The target was the DUF6894 domain-containing protein from Sphingomonadales.

Target sequence: MPHFHFHVSNGTGETRDEEGVDLPDLDAAHARALSGIRSILREELGRGVLDFGGMIRITDPQGRLVREVPFDSAVEVRRSGRPR

Starting nanobody, numbered sequentially along the chain: EVQLLESGGGEVQPGGSLRLSCAASGFTVSSYLVSWYRQAPGKQREWVSTISIHGATFYAESVKGRFTISRDNAKNTLYLQMSSLRAEDTAVYYCAKNPYSSSYSTYYYGDPDYWGQGTLVTVKP

All structures and binding outcomes described here were predicted by computation, and none came from an assay.

## Trial 1: position 54

Following the introduction of asparagine in place of His54, in the binder's CDR2, predicted binding was greatly reduced. The histidine had rested against target Met55 and Glu68 and hydrogen-bonded to the latter. The variant could not be placed reliably on the target. Asparagine can also donate a hydrogen bond, so the ring's reach and surface probably mattered. The starting design remained the reference.

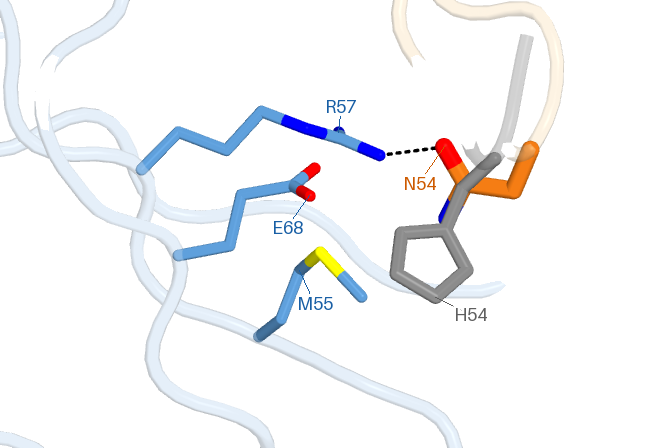
Asparagine (orange) in place of His54 (gray), with target Met55, Arg57 and Glu68 (blue). In every panel, a dashed line is a polar contact in that particular model; only those that persist from model to model count as bonds in the text.

## Trial 2: positions 57 and 104

When isoleucine was put in place of Thr57 in CDR2 and glycine in place of Tyr104 in CDR3, the nanobody was predicted to bind better. Position 57 had no consistent target contact before or after, and position 104 only grazed target Ser73 in both forms. The contacts therefore did not explain the gain, and neither mutation could be credited alone. Both passed into the new reference.

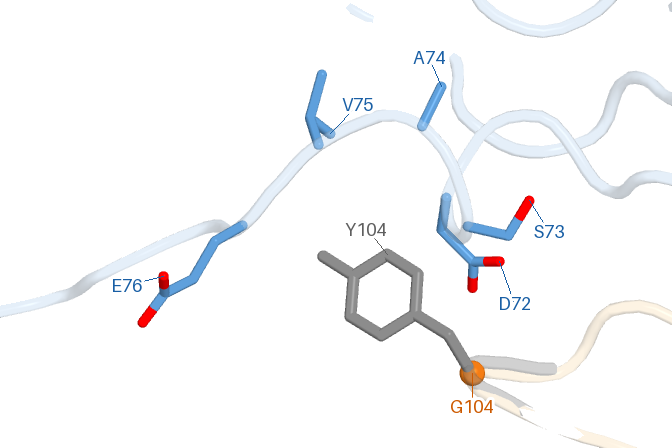
Glycine in place of Tyr104, with target residues Asp72 to Glu76.

## Trial 3: positions 33 and 54

The variant with glutamate in place of both Leu33 and His54 probably bound far worse, according to the prediction. Leu33, in CDR1, had made a hydrophobic contact with target Leu65, and His54 had bonded to target Glu68. No dependable complex emerged. A carboxylate would plausibly suit neither a nonpolar neighbour nor an acidic one, but the two effects could not be separated. Neither mutation was kept.

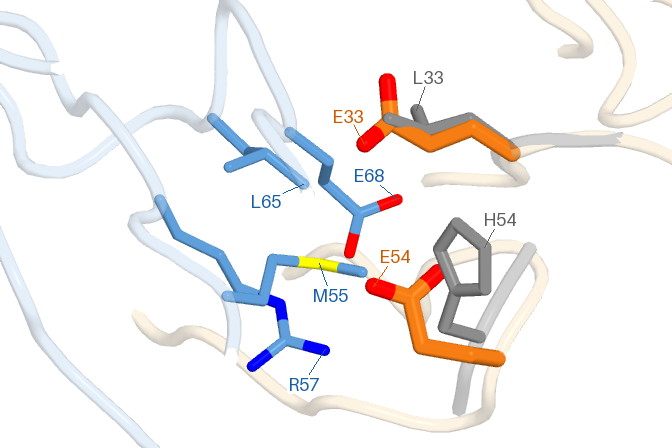
Glutamate in place of Leu33 and His54, overlaid on the reference pose, with target Met55, Arg57, Leu65 and Glu68.

## Trial 4: position 111

As for tryptophan in place of Asp111, in CDR3, computed binding suffered severely. The aspartate had formed a salt bridge with target Arg64, and the variant's position on the target was uncertain. Exchanging a complementary charge for a large neutral ring was the likely cause, and Asp111 stayed.

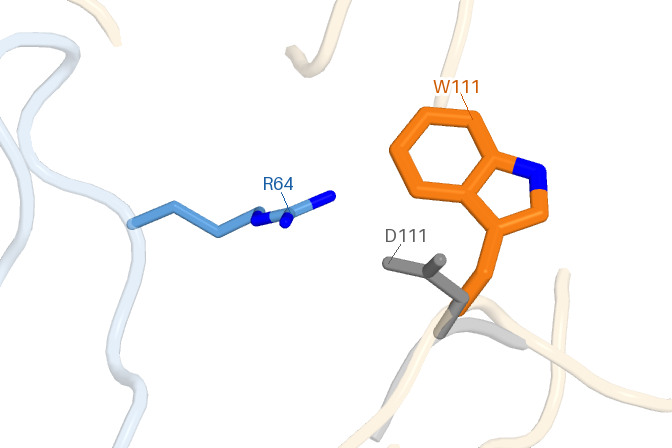
Tryptophan in place of Asp111, overlaid on the reference pose, with target Arg64.

## Trial 5: positions 58 and 108

Taken as a whole, the variant with tyrosine in place of Phe58 and tryptophan in place of Tyr108 was expected to bind less tightly than the reference. In CDR2, Tyr58 preserved the contacts with target Arg57, Thr59 and Leu65 and added a hydrogen bond to target Glu14. In CDR3, Trp108 still lay against target His30 and Arg67, while Ser105 gained contact with target Pro70. Nothing in these contacts accounted for the decline, and both mutations were dropped.

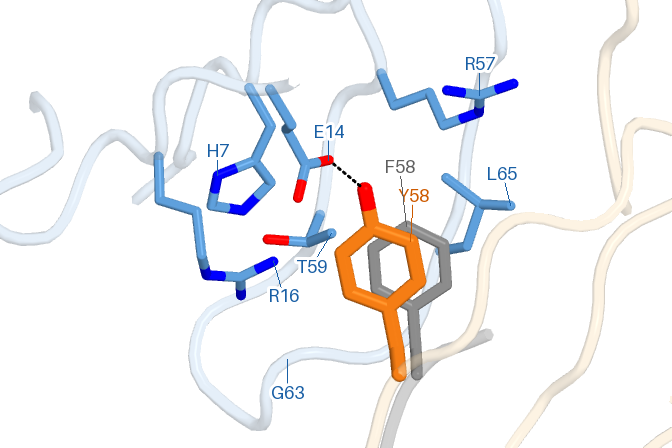
Tyrosine in place of Phe58, with target residues including Glu14, Arg57, Thr59 and Leu65.

## Trial 6: position 56

With tyrosine in place of Ala56, in CDR2, modelled binding was reduced. The alanine had sat against target Arg57. Tyrosine kept that contact, reached target Ser9 and Glu14, and hydrogen-bonded to Ser9. However, binder Ser52 lost its hydrogen bond to target Glu68, and binder His54 lost its packing against the same residue. The larger ring seemed to gain its contacts at its neighbours' expense, and alanine was retained.

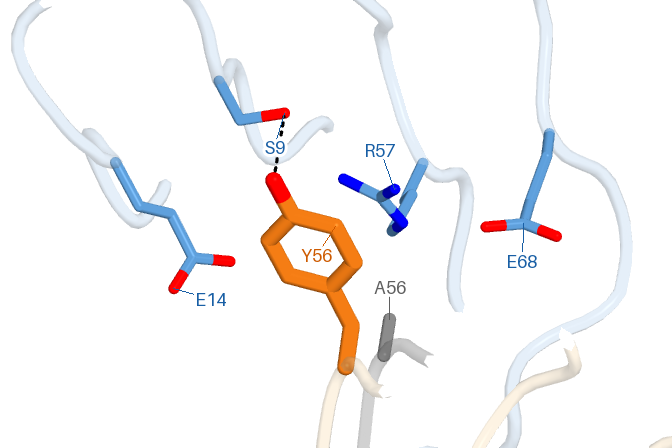
Tyrosine in place of Ala56, with target Ser9, Glu14, Arg57 and Glu68.

## Trial 7: position 33

Following the introduction of tryptophan in place of Leu33, predicted binding fell sharply. Leucine had met target Leu65, whereas the variant gave no trustworthy arrangement. Since tryptophan is also hydrophobic, the result suggested that size and shape mattered at this site. The reference was unchanged.

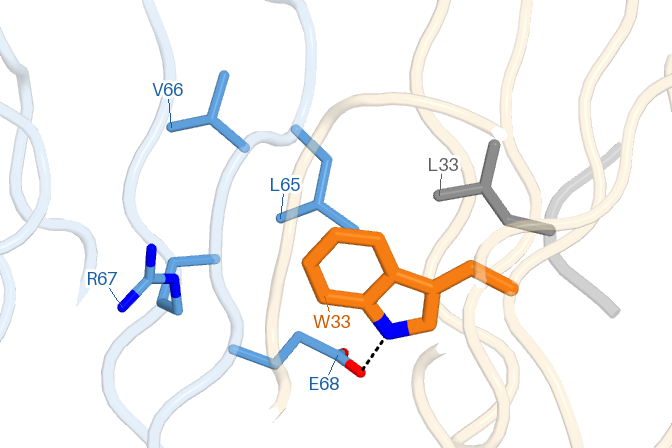
Tryptophan in place of Leu33, with target residues Leu65 to Glu68.

## Trial 8: positions 104 and 107

When tyrosine was put back in place of Gly104 and lysine in place of Tyr107, the nanobody was predicted to bind worse. Gly104 had only brushed target Ser73, while Tyr107 had shared a backbone hydrogen bond with target Glu68. The variant's geometry was too uncertain to show which CDR3 mutation was responsible, and neither was carried forward.

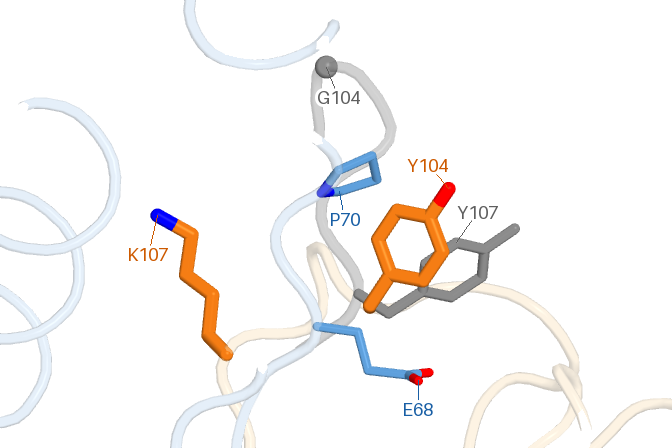
Tyrosine in place of Gly104 and lysine in place of Tyr107, overlaid on the reference pose, with target Glu68 and Pro70.

## Trial 9: position 105

The variant with phenylalanine in place of Ser105, in CDR3, probably bound worse, as modelled. Serine had hydrogen-bonded to target Asp72, whereas phenylalanine merely skimmed target Pro70, Asp72 and Ser73. The ring apparently found little to bury itself against on this largely polar patch. Serine stayed in the reference.

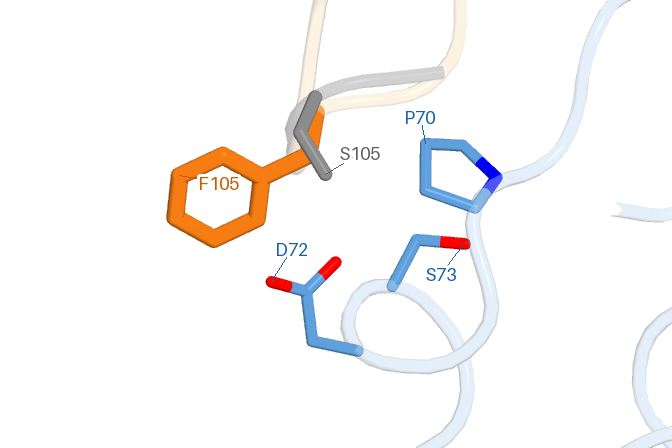
Phenylalanine in place of Ser105, with target Pro70, Asp72 and Ser73.

## Trial 10: position 56

In the case of tryptophan in place of Ala56, predicted binding suffered. The indole kept alanine's contact with target Arg57 and extended to target Ser9 and Glu14. As with tyrosine, a wider footprint brought no benefit, which suggested that this part of CDR2 accommodated bulk poorly. The mutation was set aside.

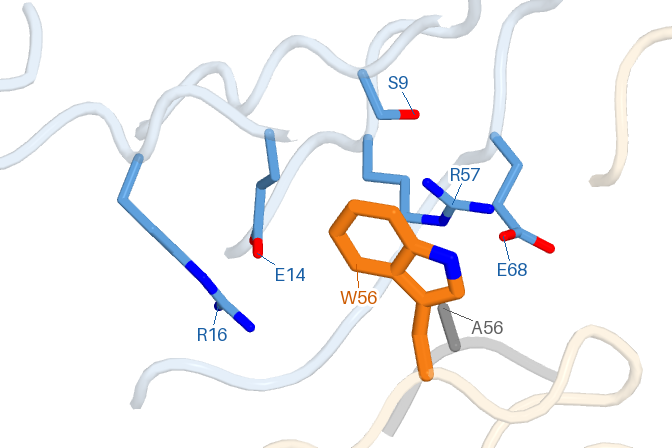
Tryptophan in place of Ala56, with target Ser9, Glu14, Arg16, Arg57 and Glu68.

## Trial 11: position 107

Taken alone, leucine in place of Tyr107 was expected to give tighter binding than the reference. The backbone hydrogen bond with target Glu68 persisted, so it did not require an aromatic side chain. Nearby, binder Ser105 gained contact with target Pro70, and binder Thr106 lost contact with target His30. The smaller side chain may have let CDR3 settle more favorably. This variant became the reference.

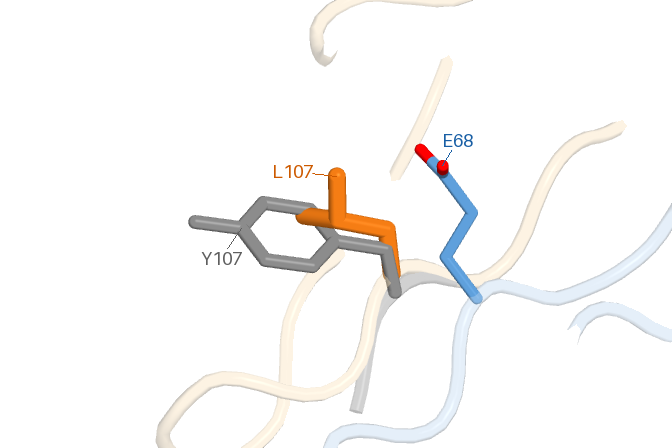
Leucine in place of Tyr107, with target Glu68.

## Trial 12: position 105

With leucine in place of Ser105, computed binding was reduced. Leucine still touched target Pro70 but could not reproduce serine's hydrogen bond to target Asp72. A bulky nonpolar group near a carboxylate was plausibly a poor match, and the mutation was not kept.

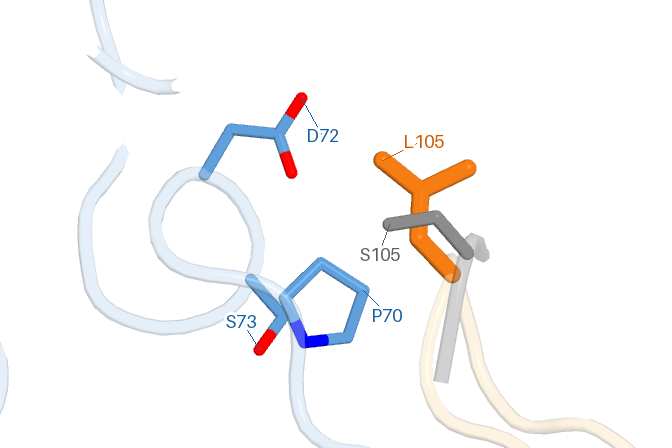
Leucine in place of Ser105, with target Pro70, Asp72 and Ser73.

## Trial 13: positions 56 and 107

Following the introduction of glycine in place of Ala56 and tyrosine in place of Leu107, predicted binding was greatly reduced. Without its methyl group, position 56 scarcely reached target Arg57. Tyr107 kept the backbone bond to target Glu68, and binder Thr106 regained contact with target His30. The tyrosine undid trial 11, but the loss exceeded that earlier gain, implying that glycine also contributed. Both were discarded.

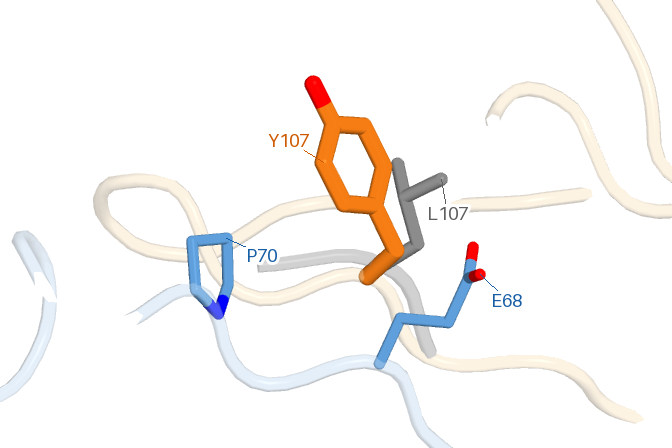
Tyrosine in place of Leu107, with target Glu68 and Pro70.

## Trial 14: position 105

When arginine was put in place of Ser105, the nanobody was predicted to bind about equally well. A salt bridge replaced the hydrogen bond to target Asp72, the contact with target Pro70 disappeared, and binder Thr106 again met target His30. The cost of desolvating and ordering a long side chain may have offset the charge pairing. The reference stood.

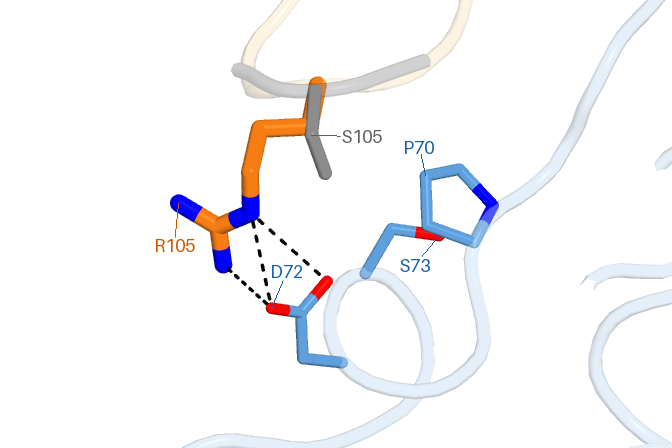
Arginine in place of Ser105, with target Pro70, Asp72 and Ser73.

## Trial 15: position 105

The variant with phenylalanine in place of Ser105, now alongside Leu107, probably bound far worse, by the prediction. Serine had engaged target Pro70 and Asp72, but the variant had no well-defined binding mode. The direction matched trial 9, and the larger penalty suggested a dependence on the surrounding loop. Phenylalanine was again left out.

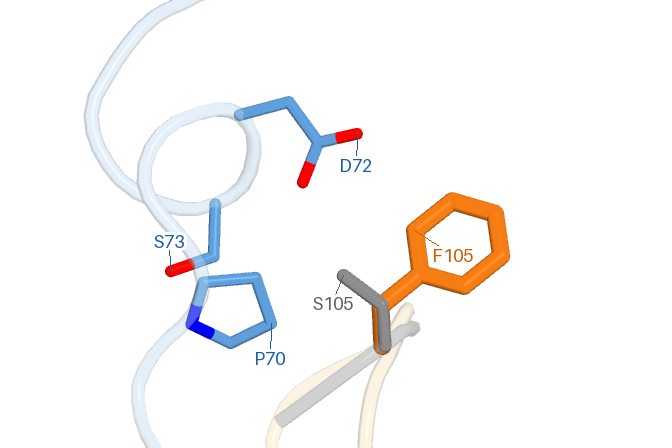
Phenylalanine in place of Ser105, with target Pro70, Asp72 and Ser73.

## Trial 16: position 105

As for glycine in place of Ser105, modelled binding improved. Glycine gave up the hydrogen bond to target Asp72 and only grazed target Glu68 and Pro70, while binder Thr106 recovered its contact with target His30. Backbone freedom at this position may have been worth more than a side-chain bond. Gly105 entered the reference.

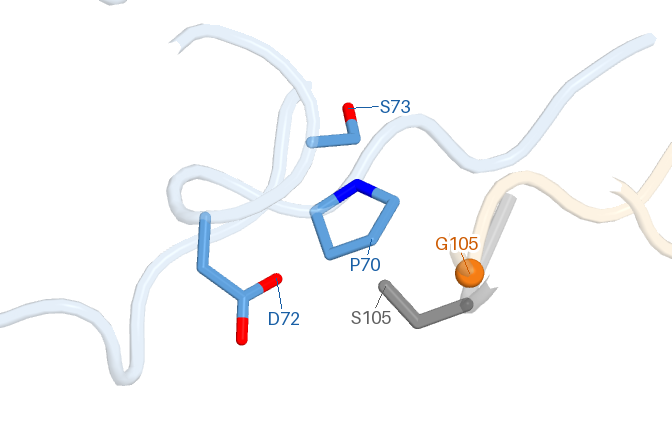
Glycine in place of Ser105, with target Pro70, Asp72 and Ser73.

## Trial 17: positions 57 and 111

Taken together, valine in place of Ile57 and arginine in place of Asp111 were expected to give much weaker binding than the reference. By this stage the backbone of Ile57 had formed a hydrogen bond to target Arg16, and Asp111 still paired with target Arg64. The variant could not be positioned with confidence. Repulsion between the arginines at binder 111 and target 64 was a plausible cause, although valine's share was unknown. Neither mutation was adopted.

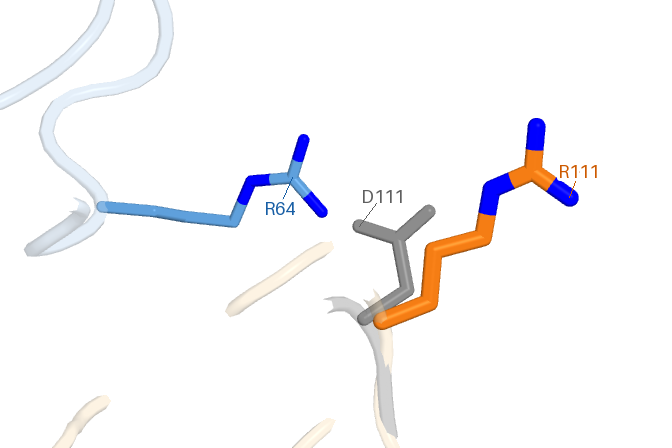
Arginine in place of Asp111, overlaid on the reference pose, with target Arg64.

## Trial 18: positions 106 and 109

With lysine in place of Thr106 and phenylalanine in place of Tyr109, both in CDR3, predicted binding was greatly reduced. Thr106 had nestled against target His30 and Val69. Tyr109 had lain along target Leu65, Val66 and Glu68, pairing backbones with Val66 and hydrogen-bonding to Glu68. No reliable complex was obtained. Either the long, charged lysine or the missing phenolic hydroxyl could have been responsible, and neither mutation was kept.

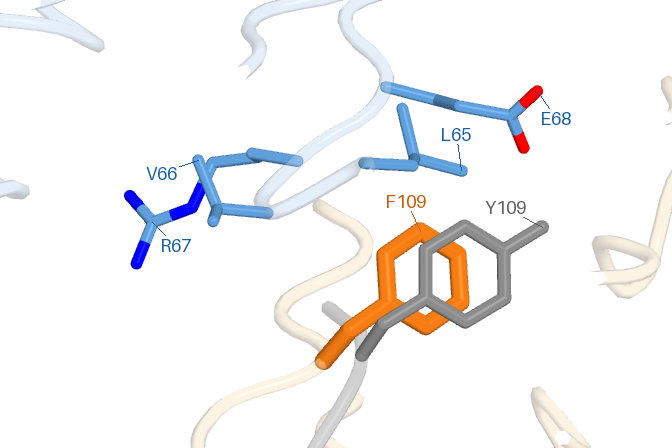
Phenylalanine in place of Tyr109, with target residues Leu65 to Glu68.

## What the predictions favored

The best design carried isoleucine in place of Thr57, glycine in place of both Tyr104 and Ser105, and leucine in place of Tyr107. It was predicted to bind far better than the starting nanobody, and its interface was modelled with moderate confidence.

Final sequence: EVQLLESGGGEVQPGGSLRLSCAASGFTVSSYLVSWYRQAPGKQREWVSTISIHGAIFYAESVKGRFTISRDNAKNTLYLQMSSLRAEDTAVYYCAKNPYSSSGGTLYYGDPDYWGQGTLVTVKP

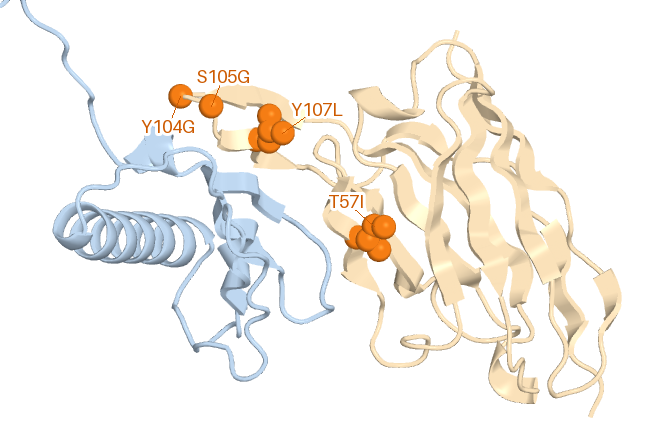
The final complex, with the target pale blue, the binder pale orange and the side chains that differ from the start as orange spheres.

The predictions favored a binder that engaged the target from Arg64 to Val69. In CDR3, Leu107 and Tyr109 paired backbones with the target strand, Thr106 and Tyr108 met target His30, and Asp111 supplied a negative charge for target Arg64. Binder Ser52, His54 and Tyr109 provided hydrogen bonds to target Glu68. Hydrophobic contact came from binder Leu33 and Phe58 around target Leu65, while framework Trp47 covered the target loop from Gln62 to Arg64.

Among the binder residues tried, the preferred ones were a medium-sized aliphatic side chain at 33 and 107, histidine at 54, alanine at 56, glycine at 105 and an acid at 111. The predictions disfavored large rings at 33 and 56, bulky hydrophobic groups at 105, and replacement of His54 or Asp111. Overall, they favored an intact core of contacts with smaller side chains in the adjoining part of CDR3 over added contacts at the rim.